The binder covered a largely helical surface of a DUF4375 domain-containing protein from Planctomycetaceae, where exposed aromatic and methionine side chains lay beside several acidic ones. Structures and binding changes alike were predicted by computer, not measured at the bench.

Target sequence: MTVKDQTPDERCRSRGELGLREKRTSMTQNQFQNQSGPLPGERDFDPYEGDLDAQSAWKNFGGLSLSEAYQKFLENPGTYSEDFMWMGDKAFVYYFPVLERYLLVTPVWGKENGSEWCQILGLGSAIQFQFTEQSLPELLQLTPRVLTLIAQVKESIDAYVASGHPYYSDPEIHQHVIKEWNELEQHLQQFVDL

Starting minibinder, 81 residues: MTKRELRERYREFKREYFFGLFDGEEPEPIPAFSKSAVAELVEELKGNEEALERVIRFIERARGDDPDWPEFLRELLEKLR

Here is the predicted structure of the unmutated complex.
């Protein structure tokens, strides 16, 4: 009965209400305001010019505030995670808080538009593609912040499994998602002391 | 390896995966696509109508409900002619 009757958890796919109230304060739109510099331009999204994947990110997210980008991302996290995979370094740095909020808020039961497997699965790989030896220093400086995020994501997945989440409780899906985020964690080790 | 080179290796992997789809089994959904990889694949398959048709049907099945993939595919195929 509690799972079915709780409004915040029903919006997030009827998750239990344990611990959710403290996290709600981190979900307010005001956390985005005045936290970022100038909006990224087209060249910040597509520094090599003519990249169809980067241009898709520019088309979808260019000119959006963090709050607007977050709302856009929620419309289809699976599809829009691809834009975050391909956008240029400066755009990724600017919009990274969108991914953080999505992953740290109760995202897996929110709205799933477009793909059943998408919200957490795939984002680890998208983030991993952004971190290379050639990435800008300001992107690589996100490394400790991403490592903290990974730990929190793994805790969320464990909680969803413990609560009987219909998707992440499947052992194959659970193993695949955890493997993806473990691989990202291992990948980031090369950037920790930079 | 540069980010551009890493992205190119990823696109090439996805293209090879699509080619494997014609060995007789229905593919599993792919959680991430690359528009550049699909564009390169469609160009490479120009003149091979059977292979193009199978790729098109696969993408339409996998991404037909996405907000921007159907328009991208339509525009891409219009340019192929």
């Amino acid at each position: 009965m509690t799972v079915k009757d709780q409004t915040p958890d029903e919006r997030c796919r009827s998750r239990g209400e344990l611990g959710l109230r403290e996290k709600r304060t981190s979900m307010t739109q005001n956390q985005f305001q005045n936290q970022s510099g100038p909006l990224p331009g087209e060249r910040d999204f597509d520094p090599y010019e003519g990249d169809l994947d980067a241009q898709s990110a520019w088309k979808n997210f260019g000119g959006l505030s963090l709050s607007e980008a977050y709302q856009k991302f929620l419309e289809n996290p699976g599809t829009y995670s691809e834009d975050f995979m391909w956008m240029g370094d400066k755009a990724f740095v600017y919009y990274f808080p969108v991914l953080e909020r999505y992953l740290l808020v109760t995202p897996v039961w929110g709205k799933e538009n477009g793909s059943e497997w998408c919200q957490i699965l795939g984002l680890g790989s998208a983030i991993q593609f952004q971190f290379t030896e050639q990435s800008l220093p300001e992107l690589l400086q996100l490394t400790p912040r991403v490592l903290t995020l990974i730990a929190q994501v793994k805790e969320s997945i464990d909680a969803y499994v413990a609560s009987g989440h219909p998707y992440y409780s499947d052992p194959e899906i659970h193993q695949h998602v955890i493997k993806e985020w473990n691989e990202l964690e291992q990948h980031l080790q090369q950037f920790v002391d930079l | 390896m540069t980010k551009r080179e890493l992205r190119e290796r990823y696109r090439e992997f996805k293209r090879e995966y699509f080619f494997g789809l014609f060995d007789g089994e229905e593919p599993e959904p792919i959680p991430a696509f690359s528009k550049s990889a699909v564009a390169e694949l469609v160009e490479e398959l120009k003149g091979n109508e059977e292979a193009l048709e199978r790729v098109i049907r696969f993408i339409e099945r996998a991404r037909g409900d996405d907000p921007d993939w159907p328009e991208f595919l339509r525009e891409l195929l219009e340019k192929l002619r």

The binder's first helix lay across target M85, W86 and F129, with Y10 against that hydrophobic patch and R11 paired with target D51 and D53. The following loop and the start of helix 2 hydrogen-bonded to target E82 and D53, and helices 3 and 4 also reached E82.

Design 1 combined L6E in helix 1 with F33L in the loop, and ranked about level with the start. L6 had rested on target F129, whereas E6 lay against T132. L33 kept the backbone hydrogen bond to target E82 and added one to W86. Such bonds need no particular side chain, which may explain why leucine was tolerated. The starting design remained the current lead.

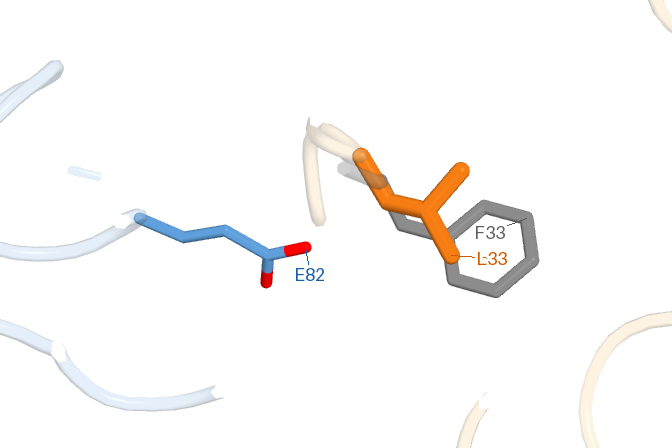
F33L beside target E82, with the old side chain in gray, the new one in orange and the target in blue. In every panel, a dashed line is a polar contact in that particular model; a bond that most other predictions lack is treated as absent in the text.

Design 2, R7K with R63N, ranked lower. In helix 1, R7 had lain on target W86 and hydrogen-bonded to the backbone of W86 and M87, while R63 in helix 3 had formed a salt bridge with target E82. The variant could not be placed reliably. Lysine offers fewer hydrogen-bond donors and asparagine has no charge, so either swap could have been responsible.

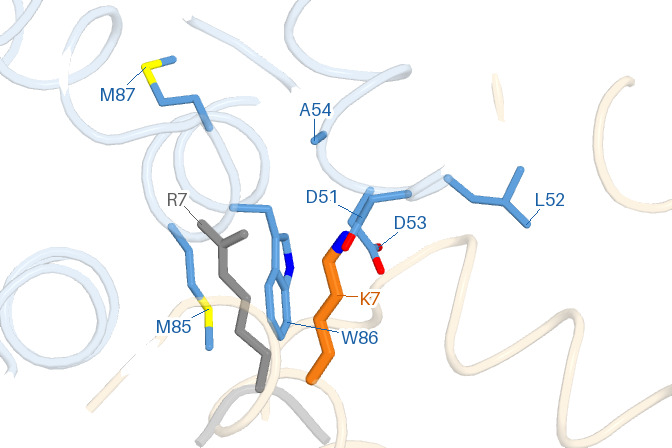
R7K laid onto the earlier pose, near target D51, D53, W86 and M87.

Design 3 paired R7V with F33K and was disfavored by the calculation. No dependable bound arrangement emerged. Valine cannot reproduce the side-chain hydrogen bonds of R7 and may have been too short to cover target W86. Lysine, meanwhile, put a charge in place of a hydrophobic ring where the binder's backbone met target E82.

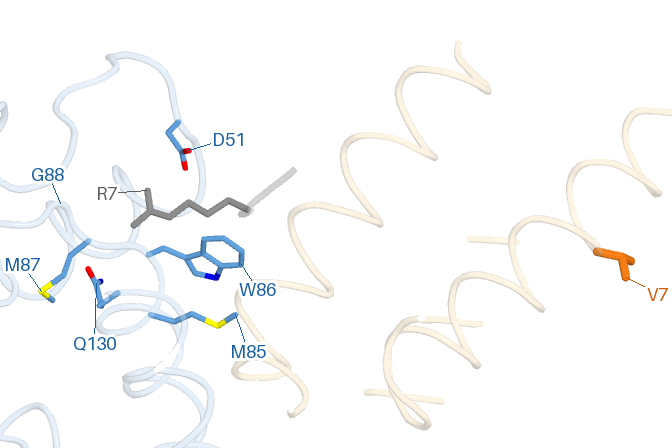
R7V laid onto the earlier pose, near target M85, W86, M87 and Q130.

In design 4, R7T and I30S together were expected to hurt. The binder's placement was again uncertain. Threonine, short and branched like valine, may have fallen short of target W86. I30 had made no lasting contact with the target, so any cost of serine there was probably indirect, perhaps through the shape of the loop.

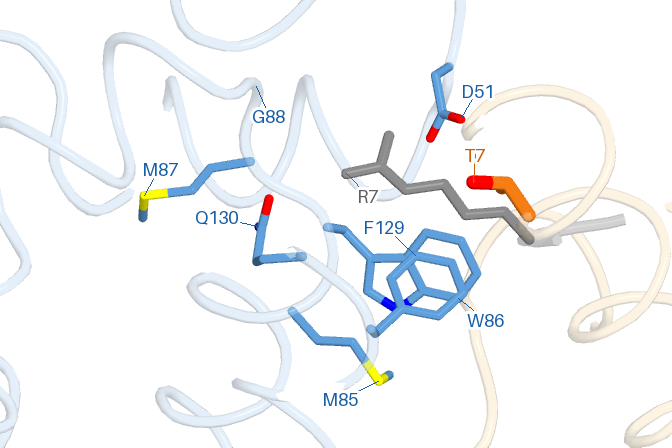
R7T among target D51, W86, M87 and F129.

Design 5 carried R11H and S36G, and ranked below the current lead. R11 had bridged target D51 and D53 while lying on W86, and S36, near the start of helix 2, had held D53 through both backbone and side chain. The new contacts could not be established. Histidine is shorter than arginine and mostly neutral, and glycine has no hydroxyl, so both plausibly suited this acidic patch less well.

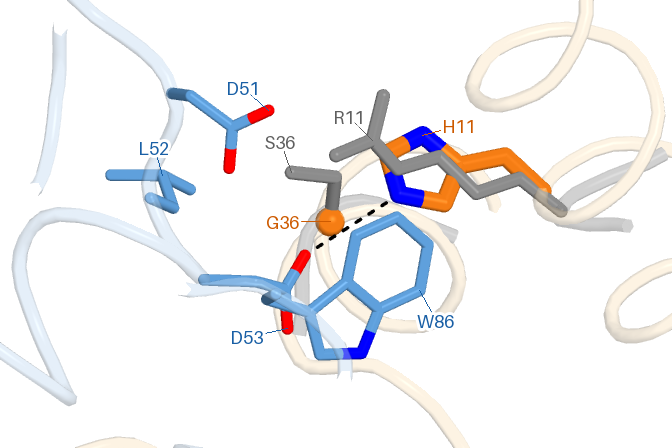
R11H and S36G with target D51, L52, D53 and W86.

Design 6 joined T2Q to R11H, and the calculation disfavored it. T2, just ahead of helix 1, had touched target Q134, and the variant gave no trustworthy complex for comparison. The swap shared with design 5 pointed toward the lost salt bridges of R11, although histidine was never tested alone.

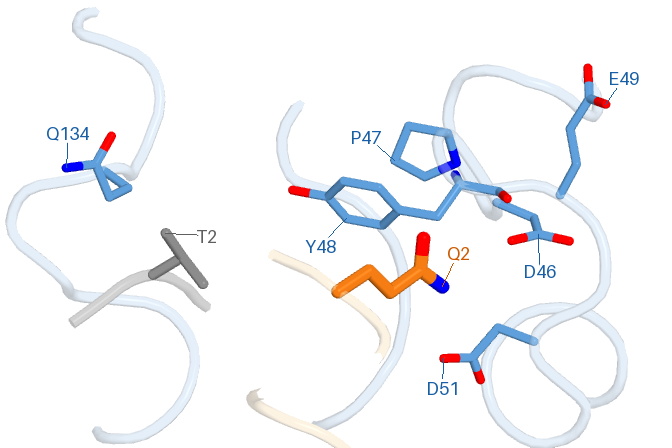
T2Q laid onto the earlier pose, with target Y48, E49 and Q134.

Design 7 introduced L6K and A32F, and ranked higher. In the loop, A32 had touched only target E82, but F32 spread across S81, E82, M85, G122 and A126, apparently filling a hollow that a methyl group left open. K6 preserved the packing on target F129, hydrogen-bonded to its backbone and reached T132. Elsewhere, binder F72 met target L52, and binder P67 left target Y80. The ring offered an appealing explanation, but the swaps were not separated. Both were carried forward in the current lead.

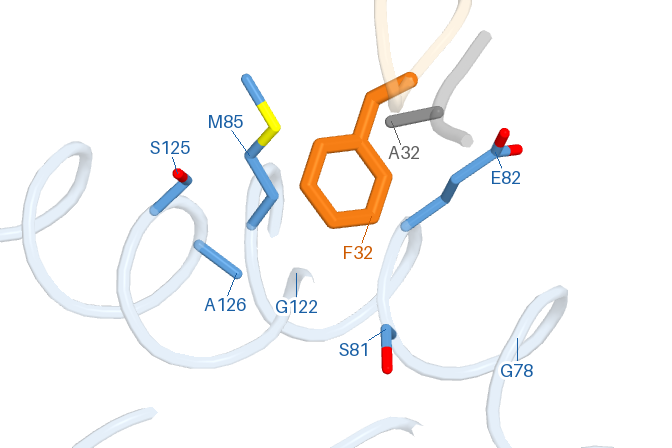
A32F with target S81, E82, M85, G122 and A126.

Design 8, K6S plus S36R, was expected to hurt. S6 lost the contacts that lysine had made with target F129 and T132, presumably for lack of reach. R36 gained a salt bridge to target D51 and kept its backbone bond to D53, but gave up the serine's side-chain bonds to D53 and the L52 backbone. The new charge pair seemed not to repay these losses.

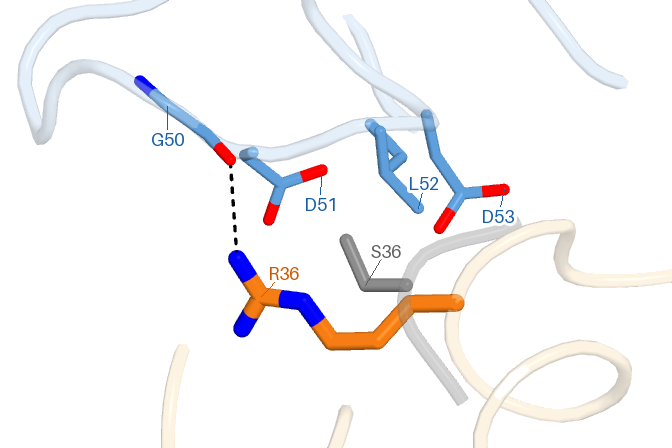
S36R beside target G50, D51, L52 and D53.

Design 9 made the single swap F33T and ranked lower. F33 had bonded to target E82 and W86 through its backbone, which threonine could in principle also do, yet the variant had no reliable placement. Since leucine had been tolerated, a bulky side chain without branching next to the backbone may have helped hold the loop in shape.

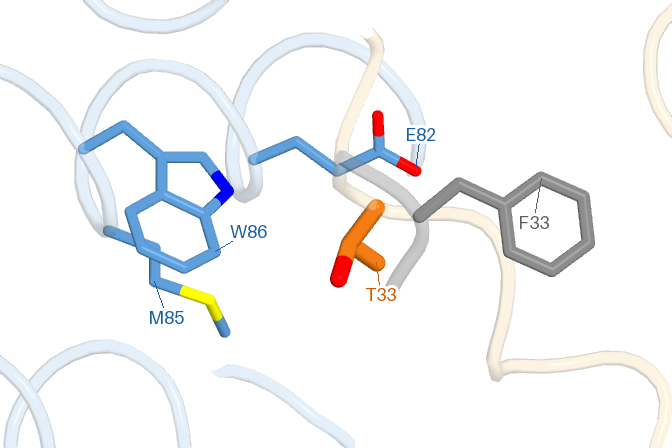
F33T near target E82, M85 and W86.

Design 10 combined R7M with F33Y and was favored by the calculation. In the current lead, R7 had paired with target D51 and lain on W86. M7 gave up the salt bridge and settled among target Y48, W86 and F129. A long, flexible, nonpolar chain plausibly suited these rings better than charged lysine or short valine and threonine. Y33 kept the backbone bond to target E82 but not to W86, and binder K6 gained a bond to the target's Q128 backbone. Both swaps were kept, their separate shares unknown.

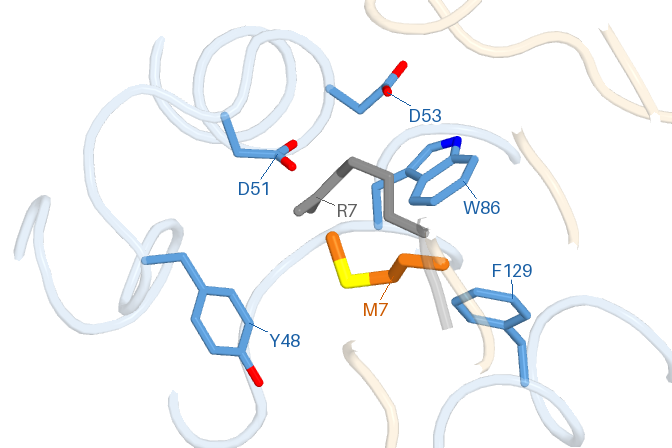
R7M with target Y48, D51, W86 and F129.

Design 11, the loop swap P31L, ranked higher and became the current lead. Proline had only grazed target E82, whereas leucine rested against G122. Glycine leaves room on a helix surface for a nonpolar side chain to approach closely. Removing proline may also have let the loop adjust around binder F32.

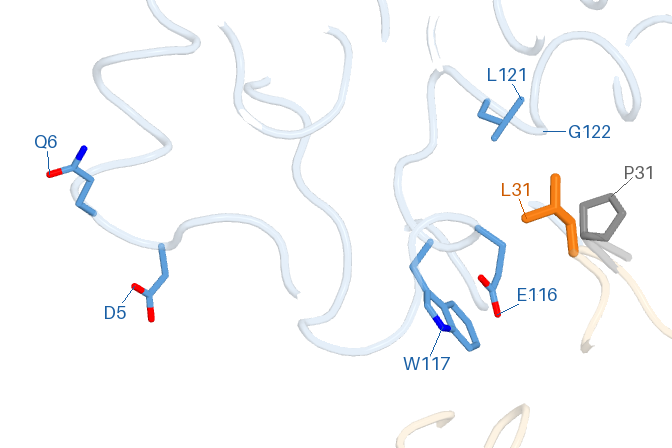
P31L near target W117, L121 and G122.

Design 12 brought in E60L and D66S, a pair expected to help. Position 60, in helix 3, had no persistent target contact before or after. In the loop that followed, D66 had hydrogen-bonded to target T79, while S66 lay against N76. Binder D65 gained a hydrogen bond to target N76 and binder R63 met target T79, although binder P67 and W69 lost packing. Shedding negative charge near an acidic target may have contributed, as may the rearranged loop contacts. Both swaps entered the current lead.

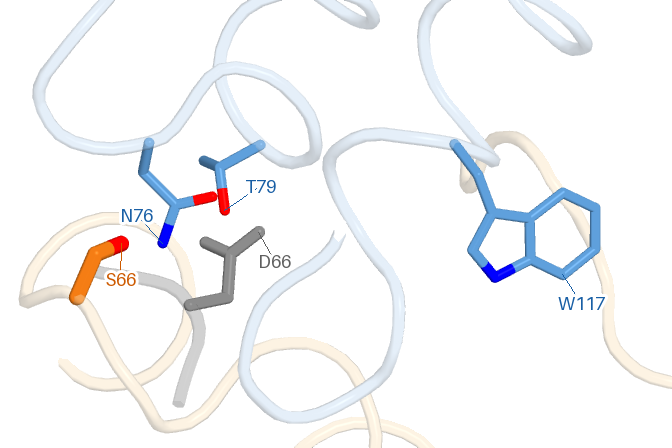
D66S with target N76, T79 and W117.

Design 13, K6I with D68N, ranked far lower. I6 touched target W86 and F129 but could not keep the lysine's bond to the Q128 backbone, and neighboring binder M7 lost contact with F129. In helix 4, N68 stayed against target T79 but lost the aspartate's hydrogen bond to N60. The bond from binder D65 to target N76 also disappeared. D68 had sat near the like charge of target D83, but any relief from neutralizing it was apparently outweighed.

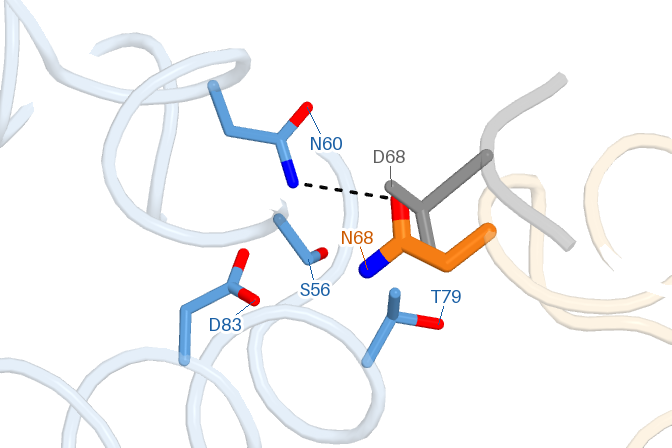
D68N among target S56, N60, T79 and D83.

Design 14 paired P27L with A62G and was disfavored. Neither position, in the long loop and helix 3 respectively, held a steady contact with the target in either form. Binder D65 and S66 nevertheless let go of target N76, with S66 shifting to T79. Glycine may have loosened the helix, or losing proline the loop, but the contacts did not settle the cause.

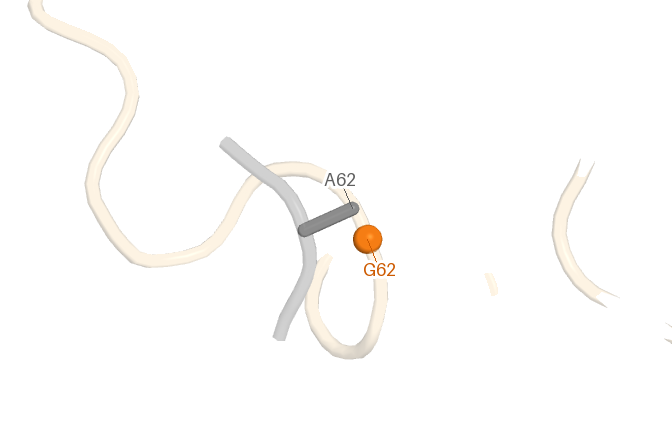
A62G, with no target residue close enough to be drawn.

With L31W, design 15 ranked below the current lead. Leucine by then only brushed target E82, L121 and G122, while tryptophan packed against W117 and L121. The added contact did not explain the drop, though the large ring may have been awkward for the loop to accommodate.

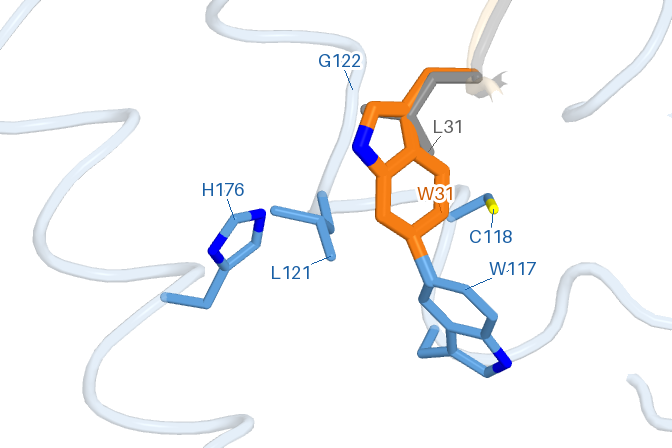
L31W near target W117, L121 and G122.

Design 16 made the swap F18L in helix 1, which was expected to hurt. Neither residue engaged the target steadily. At a distance, binder K3 lost its bond to the target's M87 backbone, binder R63 left target T79, and contacts around target N76 were reshuffled. F18 may have supported the binder's own fold, though the interface gave no direct explanation.

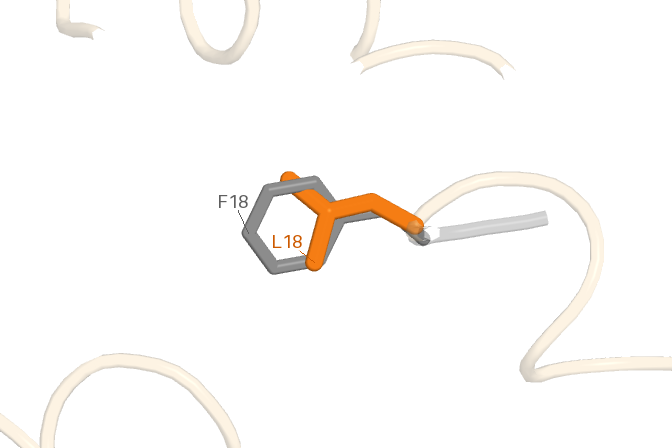
F18L, with no target residue near enough to appear.

The best overall was design 12, which ranked far above the start and carried L6K, R7M, P31L, A32F, F33Y, E60L and D66S.

Its sequence: MTKREKMERYREFKREYFFGLFDGEEPEPILFYSKSAVAELVEELKGNEEALERVIRFILRARGDSPDWPEFLRELLEKLR

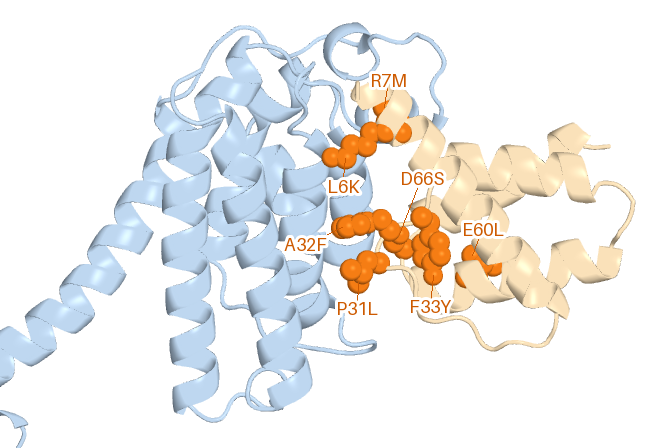
The whole final complex, with the target in pale blue, the binder in pale orange and side chains that differ from the start as orange spheres.

The predictions favored a binder that covered this target's hydrophobic patch and supplied partners for the acids beside it. In helix 1, that meant a long nonpolar side chain at 7 and an aromatic at 10 over target W86 and F129, arginine at 11 for target D51 and D53, and lysines at 3 and 6 reaching target D89 and the Q128 backbone. In the loop, it meant leucine at 31, an aromatic at 32 between target M85, G122 and A126, and a bulky residue such as tyrosine at 33, with its backbone presented to target E82. Small serines at 34 and 36 met target D53, while binder R63 and W69 held target E82. Uncharged residues at 60 and 66 were favored as a pair.

Single swaps argued against threonine at 33, proline or tryptophan at 31, and leucine at 18. Paired swaps argued less directly against short side chains or lysine at 7, serine or isoleucine at 6, and replacing R11, S36, R63 or D68. Changes away from the interface, including glycine in helix 3 together with the loss of P27, could also weaken predicted binding.